# Shaping a minibinder against a cupin domain

A tryptophan, with phenylalanines and tyrosines for company, marks a loop-rich patch on the cupin type-2 domain-containing protein of Cellvibrio sp. 79. That protein is our target, and an 80-residue minibinder meets it with a sheet of strands. Nothing here has been measured: the structures and every effect on binding are computed.

Target sequence: MQPQALFFRADGKIPNNSSLPVLIYRKVLSPNTADKDKIFKKHFEKSGWRGMWTGFIFDYHHFHTNTHEALAIAKGHVRVMIGGDAGKEIDLEAGDLIVLPVGTGHKMVTSSENLVVVGAYPPGHEDYNICKSITECPDAQEEISNLALPENDPFYGTPEPLRSFWQN

Starting binder: MSEVEKNLPEILKKAYEKFLEEAKDMPDFARIRVQMDLPKPLDVKVQAEFRKIGGEWVLRVIRIRDKKTGEVLFEFNAYQ

Modelled complex:
Amino acid sequence: MQPQALFFRADGKIPNNSSLPVLIYRKVLSPNTADKDKIFKKHFEKSGWRGMWTGFIFDYHHFHTNTHEALAIAKGHVRVMIGGDAGKEIDLEAGDLIVLPVGTGHKMVTSSENLVVVGAYPPGHEDYNICKSITECPDAQEEISNLALPENDPFYGTPEPLRSFWQN
Amino acid sequence: MSEVEKNLPEILKKAYEKFLEEAKDMPDFARIRVQMDLPKPLDVKVQAEFRKIGGEWVLRVIRIRDKKTGEVLFEFNAYQ
């Protein structure tokens, strides 16, 4: 029920977020749940998270300076590198959710052929940018530090458990 | 001119056709990401993102990689 929380510090290229942890929710939907993509989208919608897409995670390291991000695995499995090239490889499978605070580096390392990911963003922050390094985005640290926390957890639709880990 | 650049219009058409399979009754600001492998002679992986802006679908990202080496042969990224 409680997500795993991991902190990532800036590495000179990728800012990450020293104040807010990455949250990993394992098997919030059971392996046997049908139509996980529709169910995740319904949860995101009811939680106020928007700008949804389906597809895959880009296979180059990138981060956003203007939004937090939720990534739900609806089908298959994926290995992602989080926190820059010296960060942590995390394996995710269908039914898992990872929530990335603004600034967090991420890239897809490998995946199953049938991978389906659903992405979503807090309300008002759906038009994400893409930065590959702080050089490309010189205002990154200011933008990251100024971004408001979302009101609700993207899956549960209430402030908790997200706001237990993400605090002002 | 590279083989990818010579074939870019056809590659874009194929990416658009795959996107269309998913693009119905979606709200404004929706995004669709597609990927596909194209066989020899191109032997590439194509990754694209379309976004609905003002009621119209707009290509925001396309990356074309050599399937064997992973080398980026062509990239357009409207987010940069």

Each mutant is built on the best design so far and compared with it. Replacements are always in the binder.

## 1. R33Q and E49Y

R33Q with E49Y: keep or toss?

Prediction: Toss; binding worsens.

Binder Arg33, on strand 1, lies against the target's Trp53, Phe56 and Phe58 and hydrogen-bonds to its Tyr128 and to the backbone of Thr54 and Phe56. Binder Glu49, on strand 2, also bonds to Tyr128. The mutant cannot be placed reliably on the target. Disturbing both partners of that tyrosine may be the cause, but the replacements cannot be judged separately here.

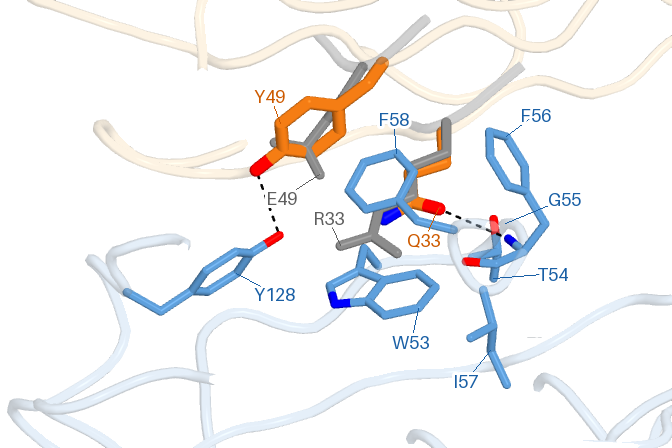
R33Q and E49Y near target Trp53, Phe56, Phe58 and Tyr128, with old side chains gray, new ones orange and target residues blue. These views use one predicted model apiece and draw its polar contacts as dashes; the text goes by what most predictions agree on, which may be fewer bonds.

## 2. Q35R and R65A

Q35R with R65A would impair recognition of the target. True?

Prediction: Not true; recognition improves, and both replacements are carried forward.

On strand 1, Arg35 rests on target Phe56 as the glutamine did, and adds a hydrogen bond to target Ser111. On strand 3, Ala65 gives up a salt bridge to target Asp59, while binder Gln47 gains contacts with Asp59 and Phe58. Binder Arg33 loses its backbone bond to Thr54. Arginine's longer reach plausibly helps at 35, though either replacement could account for the gain.

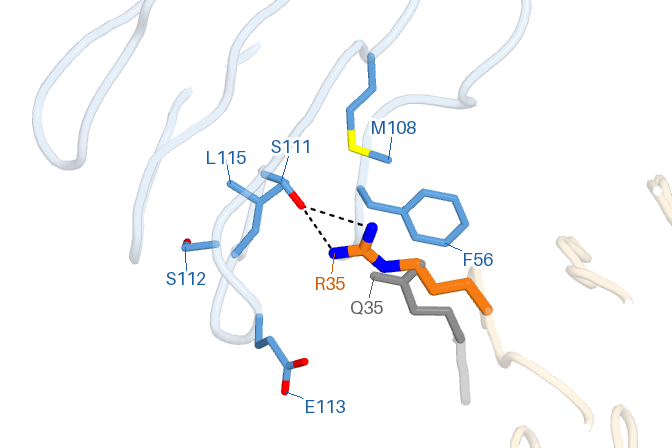
Q35R with target Phe56, Met108 and Ser111.

## 3. V61W

Should I prioritize V61W when choosing which binders to make?

Prediction: No; binding falls sharply.

Binder Val61, on strand 3, only grazes the target's Phe58, Tyr60 and Ile130. With tryptophan there, no dependable complex emerges. Light contact need not mean spare room, and the large indole ring probably crowds these neighbors.

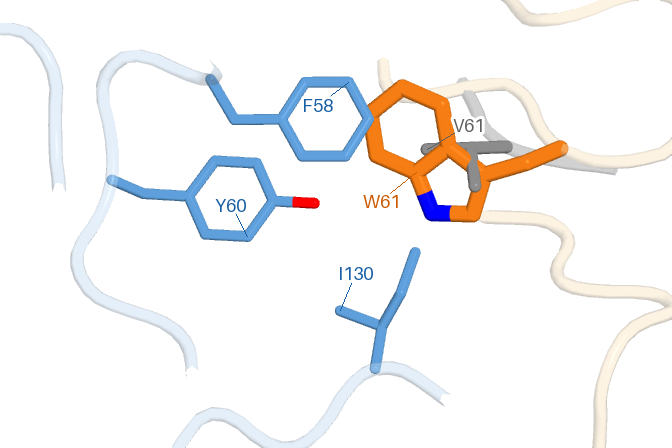
V61W with target Phe58, Tyr60 and Ile130.

## 4. Q47K

The Q47K mutant and the best design so far bind about equally. True or false?

Prediction: False; the mutant binds far worse.

Binder Gln47, on strand 2, nestles against target Phe56 and Phe58 and hydrogen-bonds to both the backbone and side chain of Asp59. Lysine might seem a natural partner for an aspartate, yet the mutant's position on the target becomes uncertain. An amide can both donate and accept hydrogen bonds, whereas lysine's tip only donates, which may explain the loss.

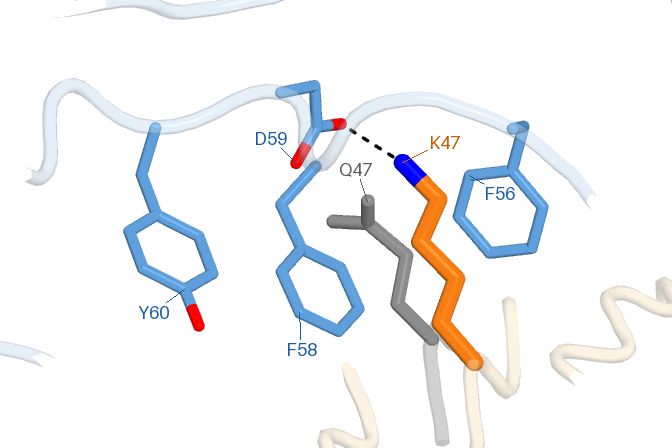
Q47K with target Phe56, Phe58, Asp59 and Tyr60.

## 5. R35F and V61F

Is binding preserved, improved or reduced following R35F with V61F?

Prediction: Greatly reduced.

The mutant has no credible docked arrangement. Phenylalanine at 35 cannot make arginine's hydrogen bond to target Ser111, and at 61 it again puts a ring where valine brushes target Phe58, Tyr60 and Ile130. Either could be responsible, although the result agrees with mutant 3.

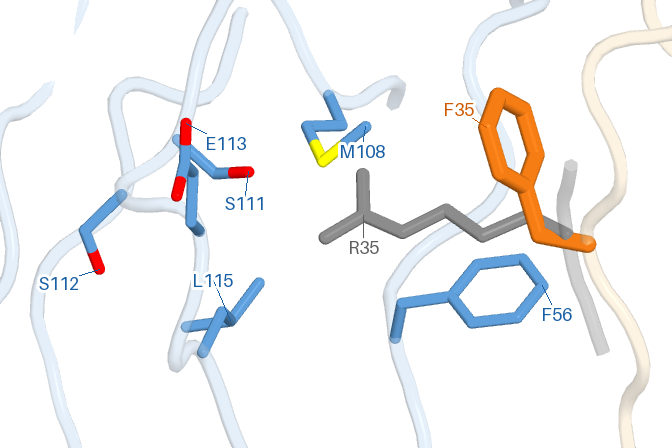
R35F with target Phe56, Met108 and Ser111.

## 6. E49D

Is the E49D mutant worth pursuing?

Prediction: No, it binds worse.

Binder Glu49 hydrogen-bonds to target Tyr128, but Asp49 merely skims Tyr128 and Phe58. Binder Gln47 also stops packing against target Asp59. The charge is the same and the side chain one carbon shorter, so reach appears to matter.

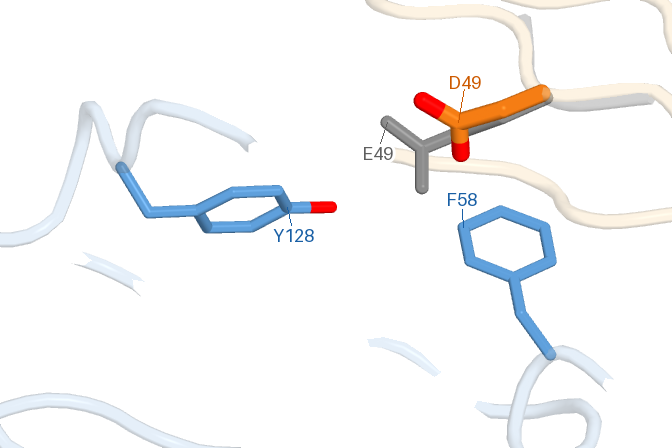
E49D with target Phe58 and Tyr128.

## 7. R33E and V34M

R33E with V34M: keep or toss?

Prediction: Toss; binding is much weaker.

Binder Arg33 spans the target's Trp53, Phe56 and Phe58 and bonds to Tyr128, while its strand neighbor Val34 has only glancing contact with Phe56. The mutant finds no convincing fit. Glutamate is shorter, oppositely charged and less suited to aromatic faces, making it the likelier culprit, but methionine is not tested alone.

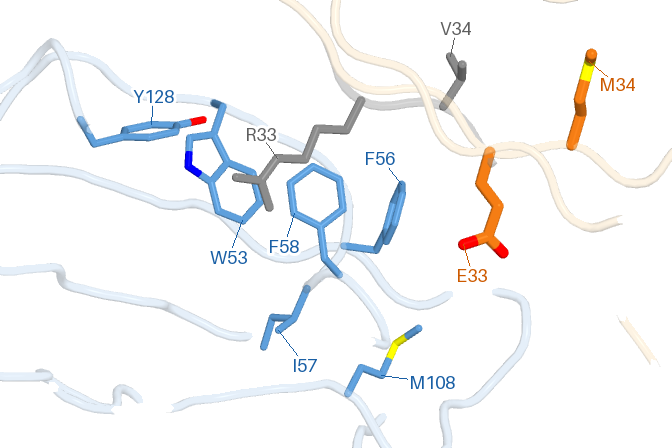
R33E and V34M, laid onto the earlier design's pose, with target Trp53, Phe56, Phe58 and Tyr128.

## 8. R63H

R63H would impair recognition of the target. True?

Prediction: Not true; recognition improves, and His63 is carried forward.

Binder Arg63, on strand 3, leans on target Tyr60 but brings its positive charge close to target Lys132. Histidine keeps the Tyr60 contact and is mostly neutral, so the gain probably comes from relieving that repulsion.

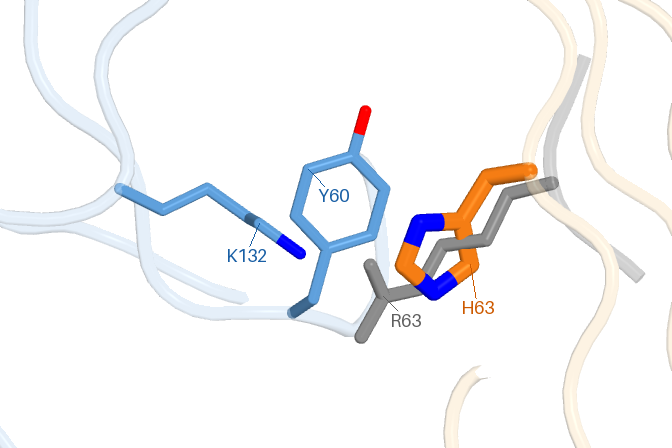
R63H with target Tyr60 and Lys132.

## 9. V34Q

Should I prioritize V34Q?

Prediction: Yes; binding rises greatly, and this mutant becomes the best design so far.

Valine and glutamine alike make only faint contact with target Phe56 from strand 1. Elsewhere, binder Arg31 settles against target Met52, binder Asn77 gains a hydrogen bond to the backbone of Tyr128, and binder Tyr79 leaves Asn129. Position 34's own contacts do not explain so large a gain, which may reflect a subtle change in how the sheet sits.

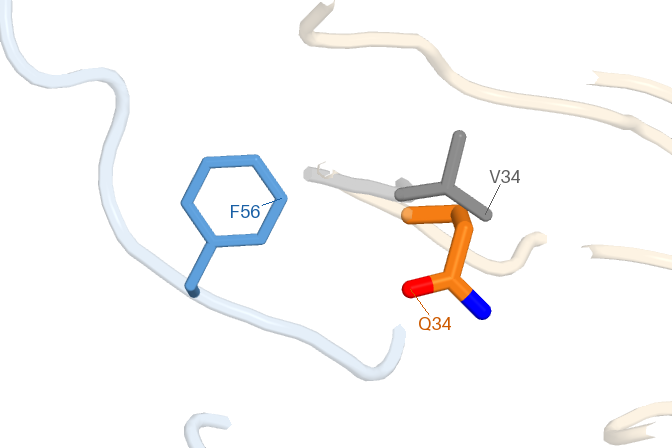
V34Q with target Phe56.

## 10. M26F and R33Q

The mutant with M26F and R33Q binds about as well as the best design so far. True or false?

Prediction: False; it binds worse.

In a binder loop, Phe26 reaches target Thr54 and Val116, where methionine had no lasting contact. Gln33 keeps the aromatic packing and backbone bonds of Arg33 but loses the hydrogen bond to target Tyr128. Binder Arg31 no longer nestles against Gly51 and Met52, and binder Asn77 switches its backbone partner from Tyr128 to Ile130. The added contacts apparently do not repay these losses.

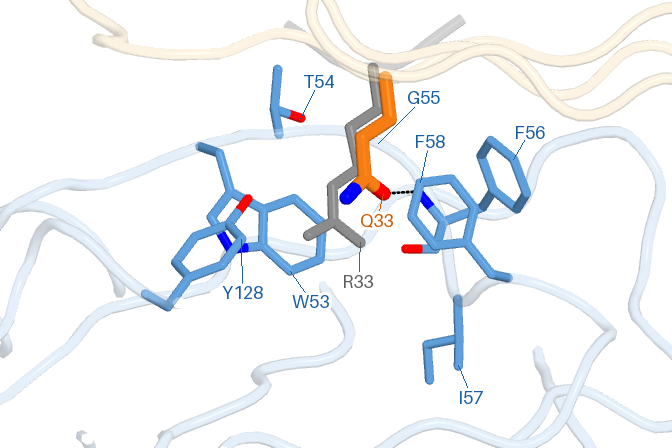
R33Q with target Trp53, Phe56, Phe58 and Tyr128.

## 11. R35V and E49Y

Is binding preserved, improved or reduced following R35V with E49Y?

Prediction: Reduced by a wide margin.

Binder Arg35 now lies along target Phe56 and Met108 and bonds to Ser111, a span valine is too short to cover. Tyrosine at 49 replaces the carboxylate that bonds to target Tyr128 with a bulky ring. The complex cannot be modelled with confidence, and the blame cannot be divided.

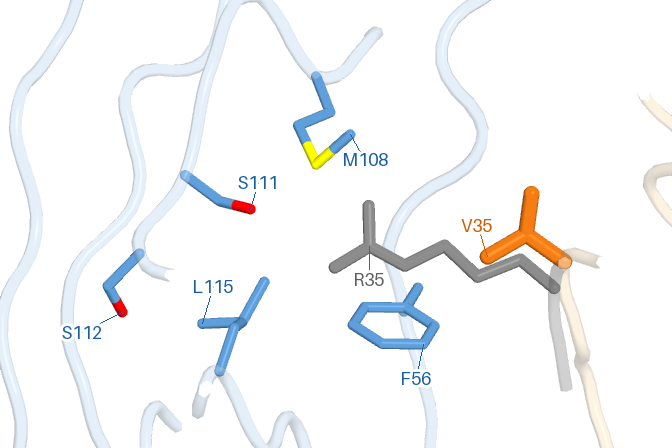
R35V with target Phe56, Met108 and Ser111.

## 12. E75D

Is the E75D mutant worth pursuing?

Prediction: No, its binding is weaker.

Binder Glu75, on strand 4, forms a salt bridge with target Lys132 while sitting near the like charge of target Glu136. Aspartate keeps the bridge and escapes the like charge, so the contacts do not account for the decline.

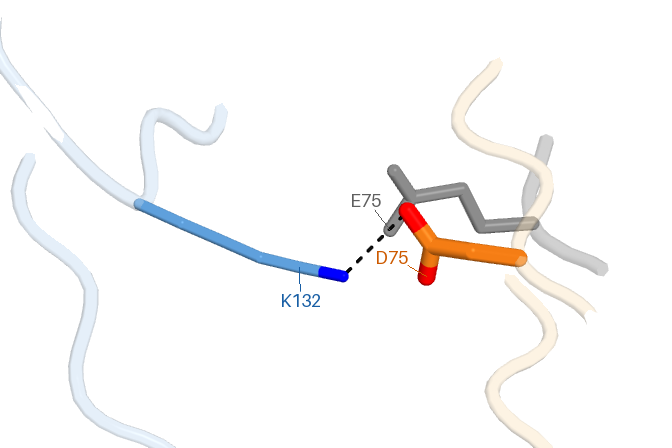
E75D with target Lys132.

## 13. E49Q and E75S

E49Q with E75S: keep or toss?

Prediction: Toss; binding declines.

Gln49 retains the hydrogen bond to target Tyr128, but Ser75 cannot form a salt bridge and scarcely meets target Lys132. Binder Tyr79 slips off Tyr128, although binder Arg31 gains a bridge to Asp127 and binder Val61 closes on Ile130. The lost Lys132 bridge is a plausible cause, though neutralizing position 49 may contribute.

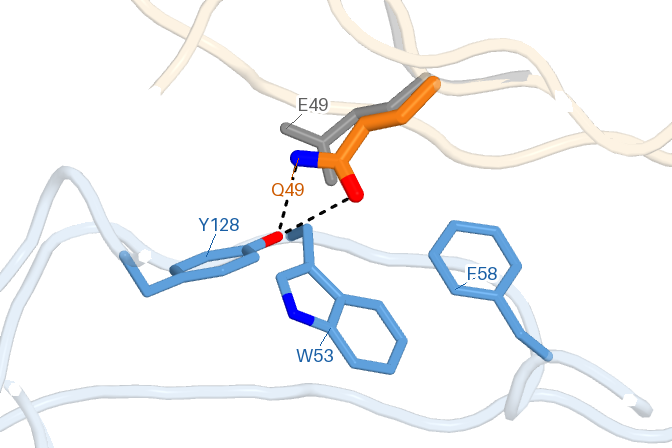
E49Q with target Trp53, Phe58 and Tyr128.

## 14. R33Q

R33Q alone would impair recognition of the target. True?

Prediction: True, recognition is impaired.

As in mutant 10, Gln33 stays against the target's aromatic rings but misses Tyr128. Binder Arg31 again loses packing with Gly51 and Met52, and binder Asn77 loses its bond to the Tyr128 backbone. New contacts from binder Met26 and Phe29 do not compensate. This isolates the replacement and suggests that arginine's long, hydrogen-bonding side chain helps seat the wider interface.

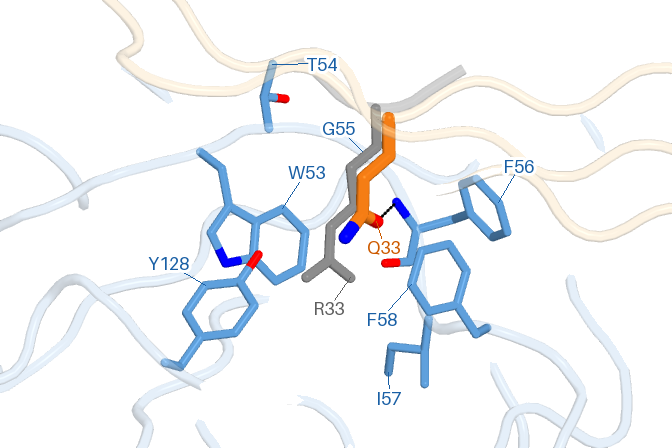
R33Q with target Trp53, Phe56, Phe58 and Tyr128.

## 15. R33M and Y79W

Should I prioritize R33M with Y79W?

Prediction: No; binding drops steeply.

Met33 touches target Gly55, Phe56 and Phe58 but loses Trp53 and arginine's hydrogen bonds. In the binder's terminal loop, Trp79 keeps tyrosine's contacts with target Asp127 and Tyr128 and adds Asn129. The binder shifts on the target, and its Arg31 lets go of Gly51 and bonds to Tyr128. Hydrophobic contact alone seems insufficient at 33, though tryptophan may share the blame.

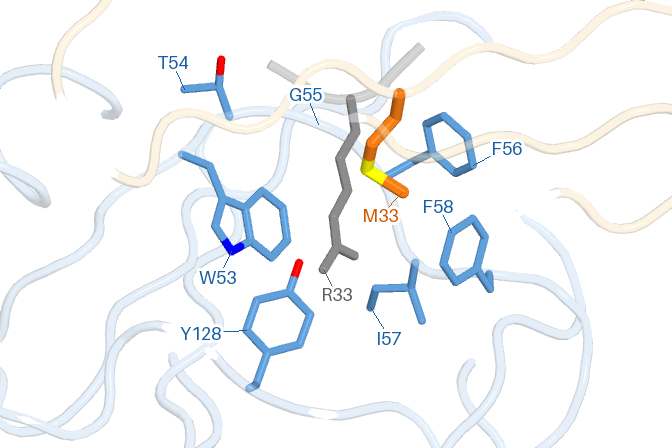
R33M with target Trp53, Phe56, Phe58 and Tyr128.

## The resulting design

The overall best is mutant 9, carrying V34Q, Q35R, R63H and R65A. It is predicted to bind far better than the starting design, with a confidently modelled interface.

Final binder: MSEVEKNLPEILKKAYEKFLEEAKDMPDFARIRQRMDLPKPLDVKVQAEFRKIGGEWVLRVIHIADKKTGEVLFEFNAYQ

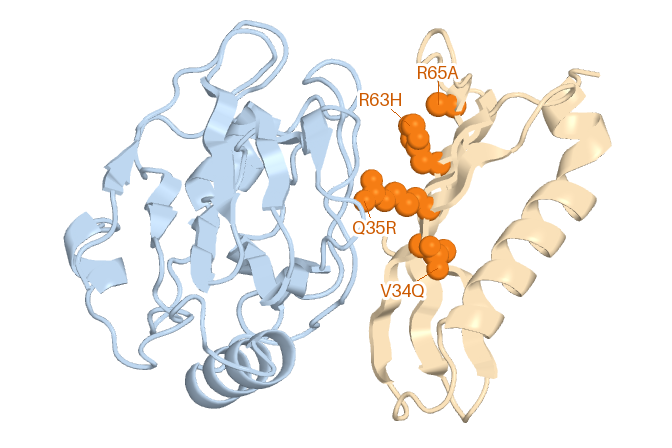
The whole final complex, with the target pale blue, the binder pale orange and side chains that differ from the start as orange spheres.

## What this target wants

The predictions favor long polar side chains that lie across the target's aromatic rings and end in hydrogen bonds. On binder strand 1, Arg31 holds the backbone around target Gly51 to Thr54, Arg33 covers Trp53, Phe56 and Phe58 while reaching Tyr128, and Arg35 extends to Met108 and Ser111. Glutamine is favored over valine at 34, for reasons that remain unclear.

On strand 2, they favor an amide at 47 for target Asp59 and a full-length glutamate at 49 for Tyr128. Further across the binder, they favor a compact valine at 61, histidine at 63 against target Tyr60, and glutamate at 75 for Lys132. The Arg65 salt bridge appears dispensable.

The predictions argue against aromatic bulk at 61, lysine at 47, shortened acids at 49 or 75, giving up Arg33, and a positive charge beside target Lys132.